Student: Which surface of the endoribonuclease YbeY from Lentibacillus does this 67-residue minibinder cover?

The target is: MHIDIHDQTQSVTADTVDSIQQLLLFAAKEEQIPREAEISVNFVDDTDIQALNRNYRQLDRPTDVLSFALQDAVDEEMTVNDEADIPLALGDIVISVDTAKRQANEYEHSIKRELCFLALHGFLHLLGYDHMNEEDEQRMNNRQNALLGTFGIER

The starting binder is: MSAIDRIRVTAIKYEQVRRDGELEYRVRGVVVEVDGPVSPESYRAAVDFVAEQERRRLRRWNEERAQ

Structure prediction before any mutation:
């Protein structure tokens, strides 16, 4: 899996970026994601992530992660004259560094751990893990904790 | 717990453009799923964001084909 990482905030350390890249590559292997698959991880501020969130719901919390899932995208229109194997994109993950900093402080762990957690959370959500009910939330949390524990990124 | 929203991209449309005798593929359009009221500004921002990420991936792919 190829991971394209963009930090618009210029505040995420190279060590954290490397940890996220290694964590998501490990998770992709565990989830049996094809080698040619592609994702992006984008670090933004609260203003930028709010502008992207097309589903306005009144939430008690700011949006910390937004994902755009491309794996279900169809090309029903033949807009390419010469059929080509355009690479599979799974999707794009957007993380608010501002919200991550507040959550790291609230949960009493490092910003590195919080950003790794949010990146993994967004990745699993791209794959179709859902936490809209208690059972799905528990399953996703269990999967996240297992992956973080195996990789050595814990509380 | 994190607050996450998952947005489905339902279509990506490409076009082939000939430039200086070489074929390039470019993003023509992106369709994002809408399941309720959405502001035109937020919808456009989402489409533009997805298209930009896809253009980066497509640029790399086009360069590989030109070799």
């Amino acid at each position: 899996m190829h991971i394209d990482i963009h930090d618009q905030t210029q505040s995420v350390t190279a060590d954290t970026v490397d940890s996220i890249q290694q964590l998501l590559l490990f998770a992709a292997k565990e989830e049996q994601i094809p080698r040619e698959a592609e994702i992006s991880v984008n670090f933004v501020d609260d203003t930028d992530i709010q502008a992207l969130n097309r589903n306005y719901r009144q939430l008690d919390r700011p949006t910390d992660v937004l994902s755009f899932a491309l794996q279900d995208a169809v090309d029903e229109e033949m807009t390419v004259n010469d059929e080509a194997d355009i690479p599979l994109a799974l999707g794009d993950i957007v993380i608010s560094v501002d919200t991550a900093k507040r959550q790291a402080n609230e949960y009493e762990h490092s910003i590195k751990r919080e950003l790794c957690f949010l990146a993994l959370h967004g990745f699993l959500h791209l794959l179709g893990y859902d936490h809209m009910n208690e059972e799905d939330e528990q399953r996703m949390n269990n999967r996240q904790n297992a992956l973080l524990g195996t990789f050595g990124i814990e509380r | 717990m994190s607050a996450i929203d998952r947005i489905r991209v339902t279509a990506i449309k490409y076009e082939q453009v000939r430039r200086d005798g070489e074929l390039e593929y470019r993003v023509r359009g992106v369709v994002v799923e809408v399941d309720g009221p959405v502001s035109p500004e937020s919808y456009r921002a989402a489409v533009d964001f997805v298209a930009e990420q896809e253009r980066r991936r497509l640029r790399r792919w086009n360069e590989e084909r030109a070799q």

Tutor: The binder's first strand pairs with the target strand around S67 and A69, its helix lies across target F68 and D92, and its N-terminal loop reaches target H121 and H125. All structures and effects on binding here come from a predictive model's assessment of the interface, not from measurement.

Student: What happens with binder changes M1->Y, Y14->W and F49->H?

Tutor: The variant is far inferior by the score, with no reliable placement. Originally, M1's backbone bonds to target Y107, Y14 touches target V80 and I86, and F49 sits against target L52, F68 and V94. Polar histidine may suit that greasy patch poorly.

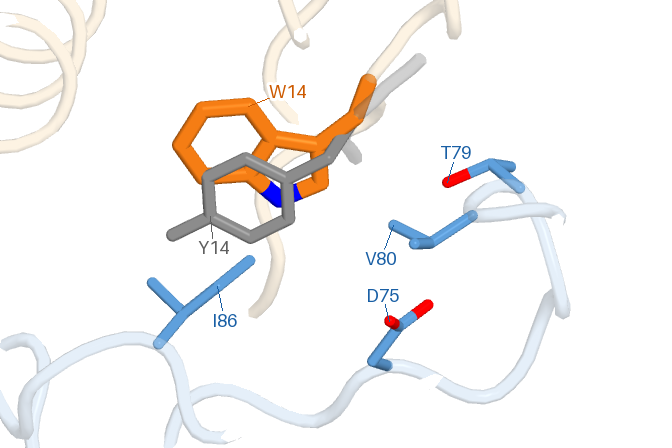
Y14->W overlaid on the earlier pose near target V80 and I86, with the old side chain gray, the new orange and target residues blue. The close-ups each come from a single predicted structure, whose polar contacts are dashed; only those that persist from model to model count as bonds in the text.

Student: And I7->L, S39->N and S42->N?

Tutor: Far inferior too, and its position is uncertain. The serines make little contact, whereas I7 rests on target L66 and F68 within the paired strand. Leucine lacks isoleucine's strand-favoring beta branch, which might matter.

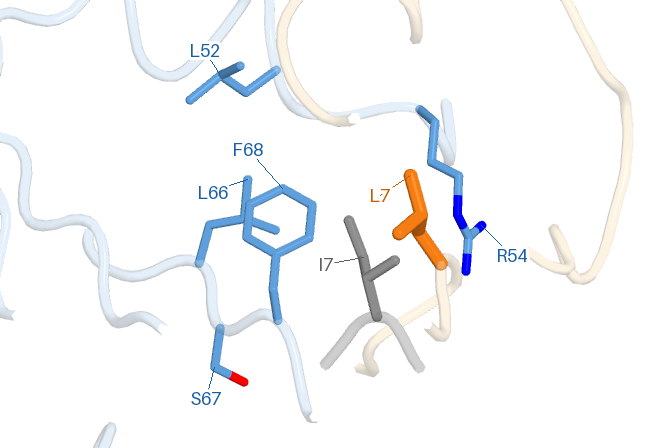
I7->L overlaid on the earlier pose beside target L66 and F68.

Student: What about A3->N, I4->H and G36->E?

Tutor: This variant is superior by the score and becomes the working design. In the N-terminal loop, N3 trades one backbone bond to target D64 for a hydrogen bond to target R61's backbone. H4 keeps isoleucine's contacts with target V65, H121 and H125 and adds a hydrogen bond to S67. Loop residue 36, previously free, grazes target N55 and R57. The new polar contacts may help, though no change is isolated.

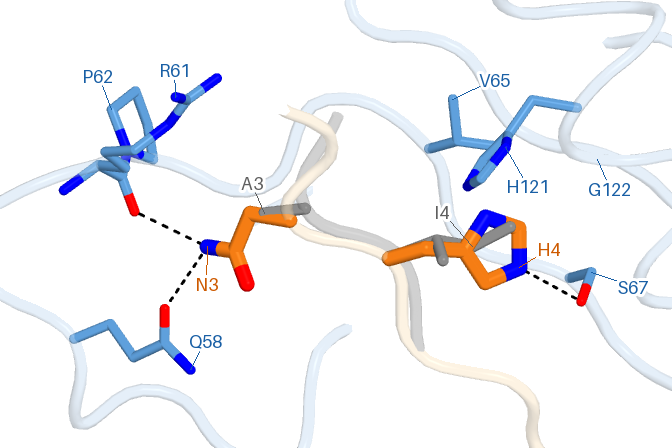
I4->H and A3->N near target R61, S67 and H121.

Student: How do N3->Y, A11->M and S42->L fare?

Tutor: They are inferior by the score. M11 gains contact with target E76, and L42 with target L52, N53 and R54. However, N3's bonds to target R61 and D64 disappear, as does S42's to the target A51 backbone. Added bulk apparently fails to repay lost hydrogen bonds.

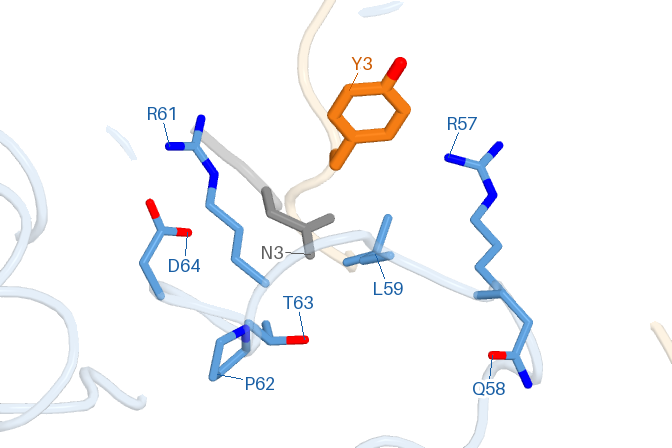
N3->Y near target R57, R61 and D64.

Student: And S2->Q, I7->V and E33->F?

Tutor: By the score, far inferior, without a dependable bound arrangement. In the working design, S2 bonds to target D64 and H121, while I7 and E33's backbone both meet target R54. Shortening I7 could loosen the packing there.

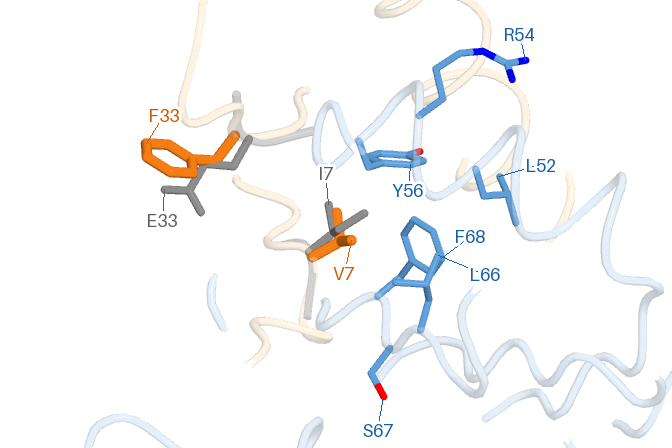
I7->V and E33->F near target R54, L66 and F68.

Student: What comes of A11->R, Q53->N and W61->M?

Tutor: A far inferior variant, which cannot be placed confidently. A11 only brushes the target, but on the helix Q53 touches target D92 and W61 covers the target loop from A84 to P87. Methionine may be a poor substitute for that broad ring.

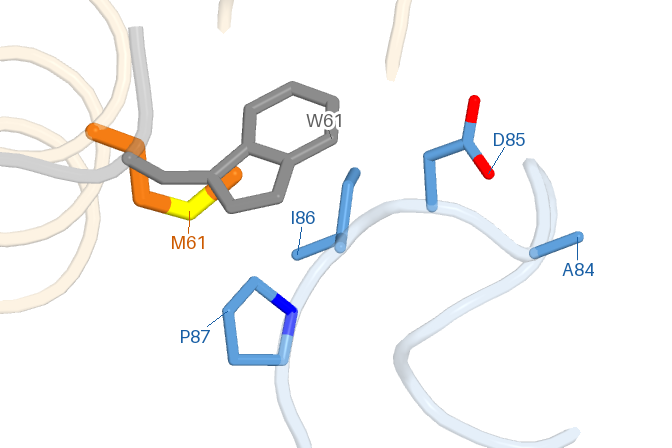
W61->M beside target D85, I86 and P87.

Student: Suppose the changes are Y14->R, Q16->R and R60->S?

Tutor: The result is greatly inferior by the score, its geometry unresolved. Q16 is peripheral, but Y14 lies against target D75 and I86, and helix residue R60 forms salt bridges with target D4 and E38. Short, neutral serine cannot replace those bridges, one plausible cost.

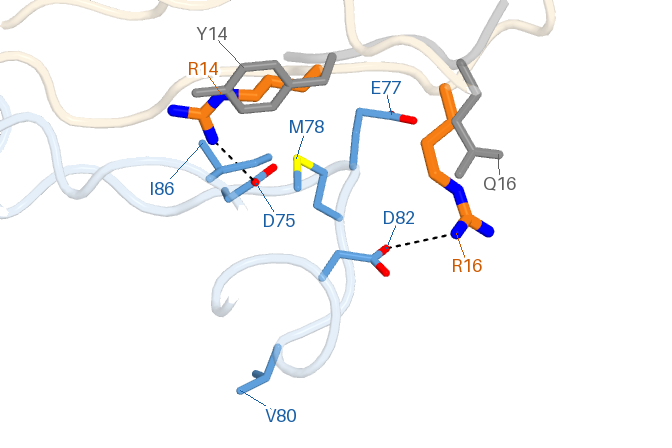
Y14->R and Q16->R near target D75, V80 and I86.

Student: What about R6->L, F49->L and Q53->N?

Tutor: By the score this is superior, so all three join the working design. Strand residue L6 rests against target S67 and H125, giving up arginine's bonds to the target backbone at H125 and L126. L49 keeps the hydrophobic target contacts L52, F68 and V94 but leaves polar N42 and D92. N53 still touches target D92, adding S40 and a hydrogen bond to N42. The helix may now match polar and nonpolar partners better, although binder S2 and N3 lose their bonds to target D64, and N3 its bond to target R61.

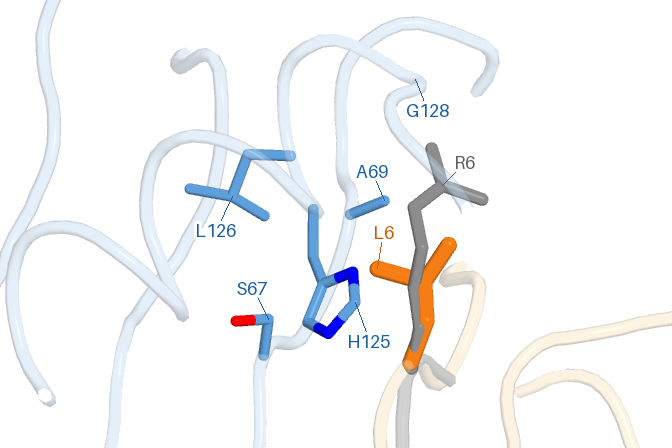
R6->L beside target S67, H125 and L126.

Student: And D5->M, I7->V and A11->R?

Tutor: Far inferior by the score, despite attractive contacts. M5 removes a negative charge beside target D64, and R11 gains a salt bridge to target E76. V7 retains strand pairing but loses target R54, while binder L6 loses target H125 and binder V50 loses target L70. Lost packing may outweigh the improved charges.

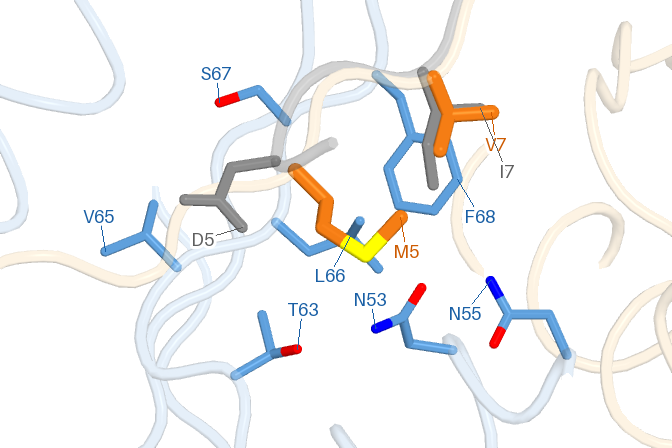
D5->M and I7->V near target V65, S67 and F68.

Student: How about V9->L, R28->H and L49->F?

Tutor: That variant is far inferior, and no trustworthy complex emerges. V9 normally pairs with target A69, and R28, on the second strand, bridges to target E77. Phenylalanine at 49 fits against target F68 in earlier designs, so the strand changes are perhaps likelier causes.

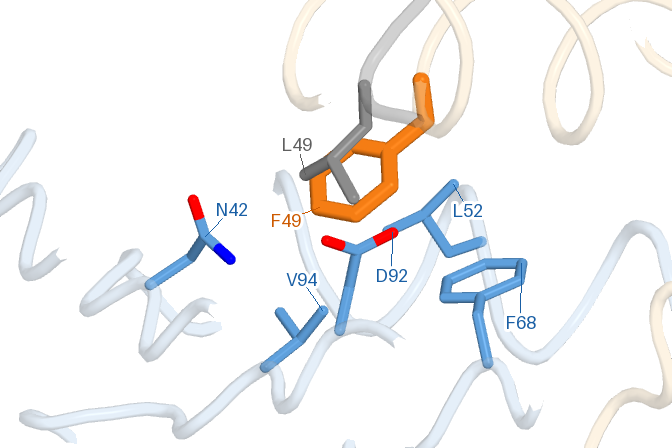
L49->F among target L52, F68 and V94.

Student: What do I7->V, E36->R and R57->M do?

Tutor: They leave it far inferior by the score, with uncertain docking. Besides trimming I7, they remove the charges behind two salt bridges: E36 with target R54, and binder R57 with target D92. Arginine at 36 could also repel target R54.

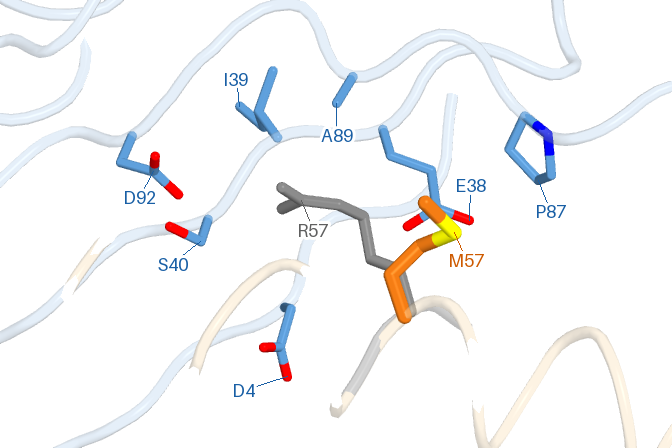
R57->M near target E38, A89 and D92.

Student: And L6->V, I12->E and P37->R?

Tutor: Again far inferior, with no credible placement. L6 touches target H125, I12 covers target L70, and P37 skims target R54. Putting glutamate against leucine, or arginine near arginine, is plausibly costly.

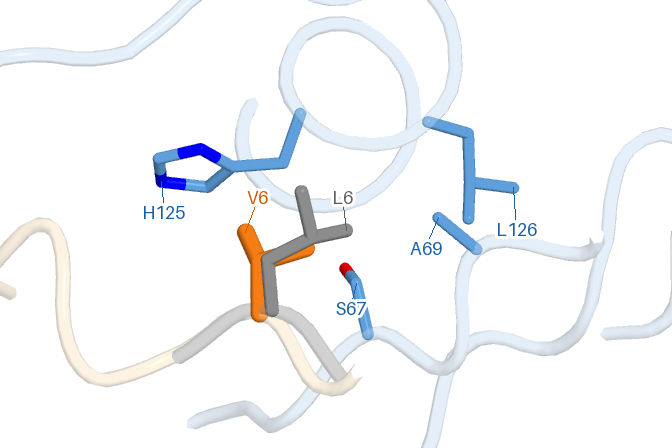
L6->V beside target S67 and H125.

Student: What follows from R28->W, E36->G and R56->K?

Tutor: The score marks it far inferior. W28 and G36 make no lasting contact, so the salt bridges to target E77 and R54 vanish, along with binder D35's bridge to R54. On the helix, K56 still touches target H6 but loses arginine's hydrogen bond. These polar links probably matter collectively.

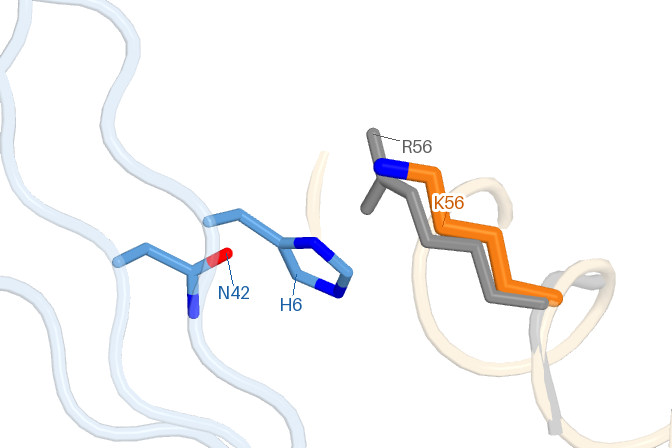
R56->K near target H6 and N42.

Student: How do H4->R, L6->F and L49->V compare?

Tutor: They are far inferior by the score. H4 lies against target N55 in the working design, whereas R4 makes only glancing contacts. F6 keeps target H125 and exchanges S67 for A69. V49 no longer reaches target V94, suggesting valine is too short for this patch.

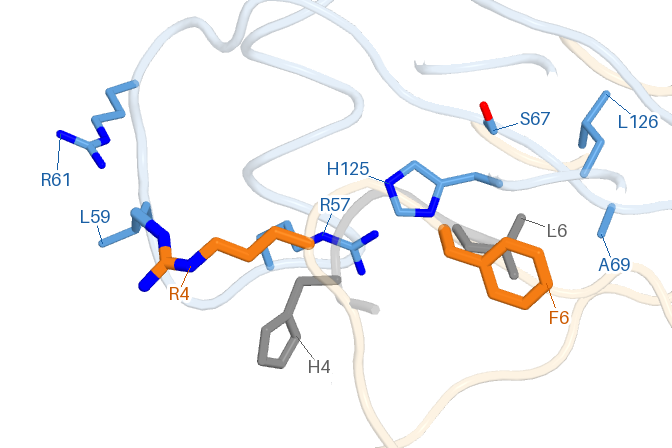
L6->F and H4->R near target L59, A69 and H125.

Student: And Y14->W, D35->L and R57->N?

Tutor: Greatly inferior, and too uncertain in position to read new contacts. Y14 ordinarily meets target I86, while D35 and binder R57 bridge to target R54 and D92 respectively. Neutralizing both charges may be the problem, though the bulkier tryptophan could contribute.

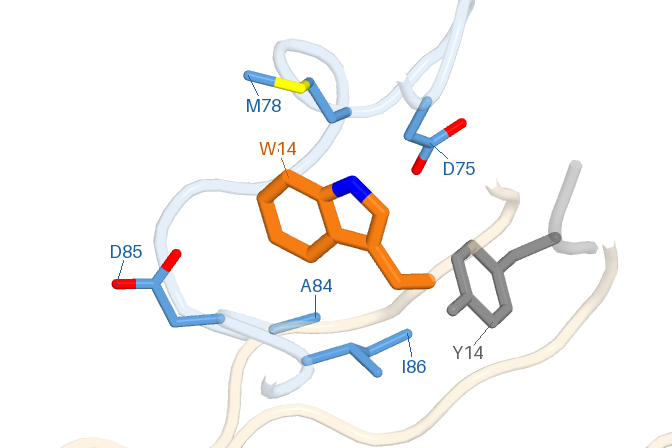
Y14->W overlaid on the earlier pose near target D75 and I86.

Student: What about N3->S, E36->G and N53->Q?

Tutor: This one is far inferior by the score and lacks a convincing fit. In the working design, N3 bonds to target H125 and H131, E36 to target R54, and N53 to target N42. Such bonds depend on reach, so altered lengths might break them.

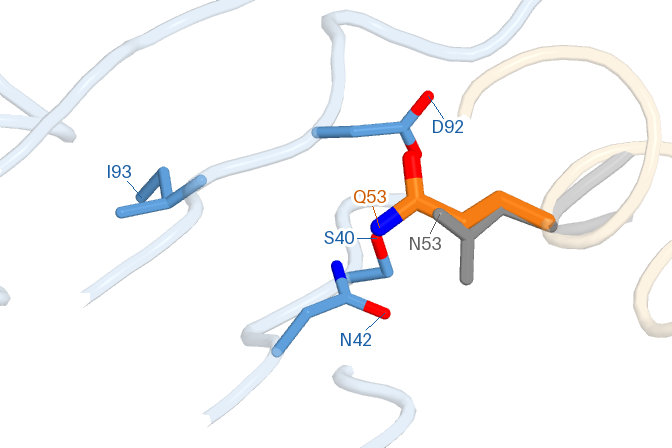
N53->Q overlaid on the earlier pose near target S40, N42 and D92.

Student: And L6->F, A11->L and R60->H?

Tutor: Far inferior by the score, with the complex left undefined. The changes enlarge L6, beside target H125, and A11, near target V74. Mostly neutral histidine probably cannot sustain R60's salt bridges to target D4 and E38.

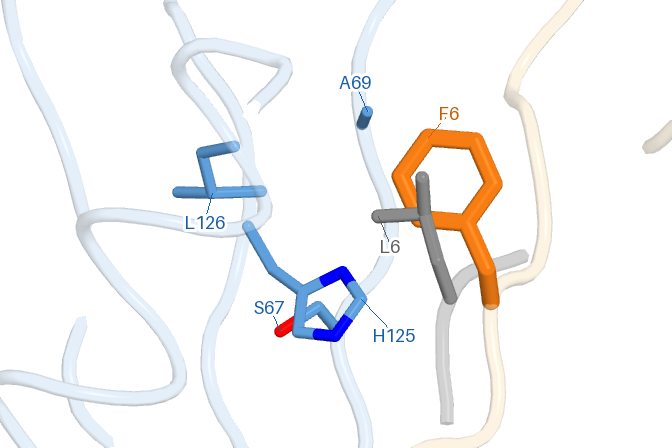
L6->F near target S67, A69 and H125.

Student: Which design is best overall?

Tutor: The working design carrying A3->N, I4->H, R6->L, G36->E, F49->L and Q53->N. It is superior to the start by the score, with a moderately confident predicted interface.

Its sequence is: MSNHDLIRVTAIKYEQVRRDGELEYRVRGVVVEVDEPVSPESYRAAVDLVAENERRRLRRWNEERAQ

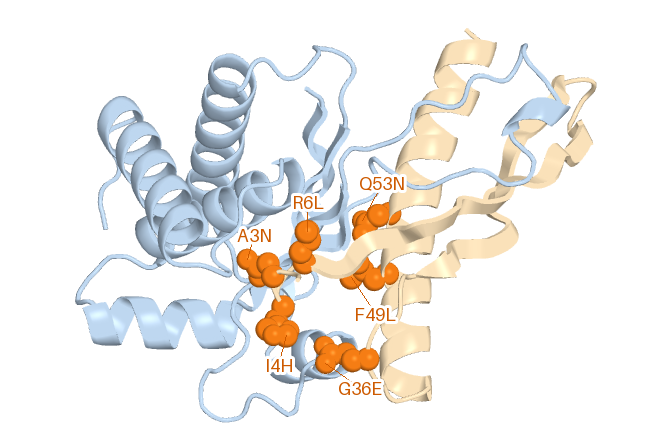
The final complex, with the target pale blue, the binder pale orange and side chains differing from the start as orange spheres.

Student: So what does this target want from a binder?

Tutor: The predictions favor a strand paired with target S67, A69 and V74, carrying beta-branched hydrophobic residues at binder 7, 9 and 12, with leucine at 6. On the helix, they favor nonpolar A46, L49 and V50 over target F68, and a short hydrogen-bonding amide at 53 facing target N42. Binder Y14, Y25, L58 and W61 supply aromatic or aliphatic cover for target I86.

Around that core, they favor complementary polar groups: acids at 35 and 36 for target R54, arginines at 28, 57 and 60 for the target's acids, and hydrogen-bonding side chains at 3, 42 and 56.

Because changes come in groups, individual preferences remain inferences. Still, the predictions argue against replacing I7, shrinking L49, removing salt bridges, or exchanging small hydrogen-bonding residues for bulky ones.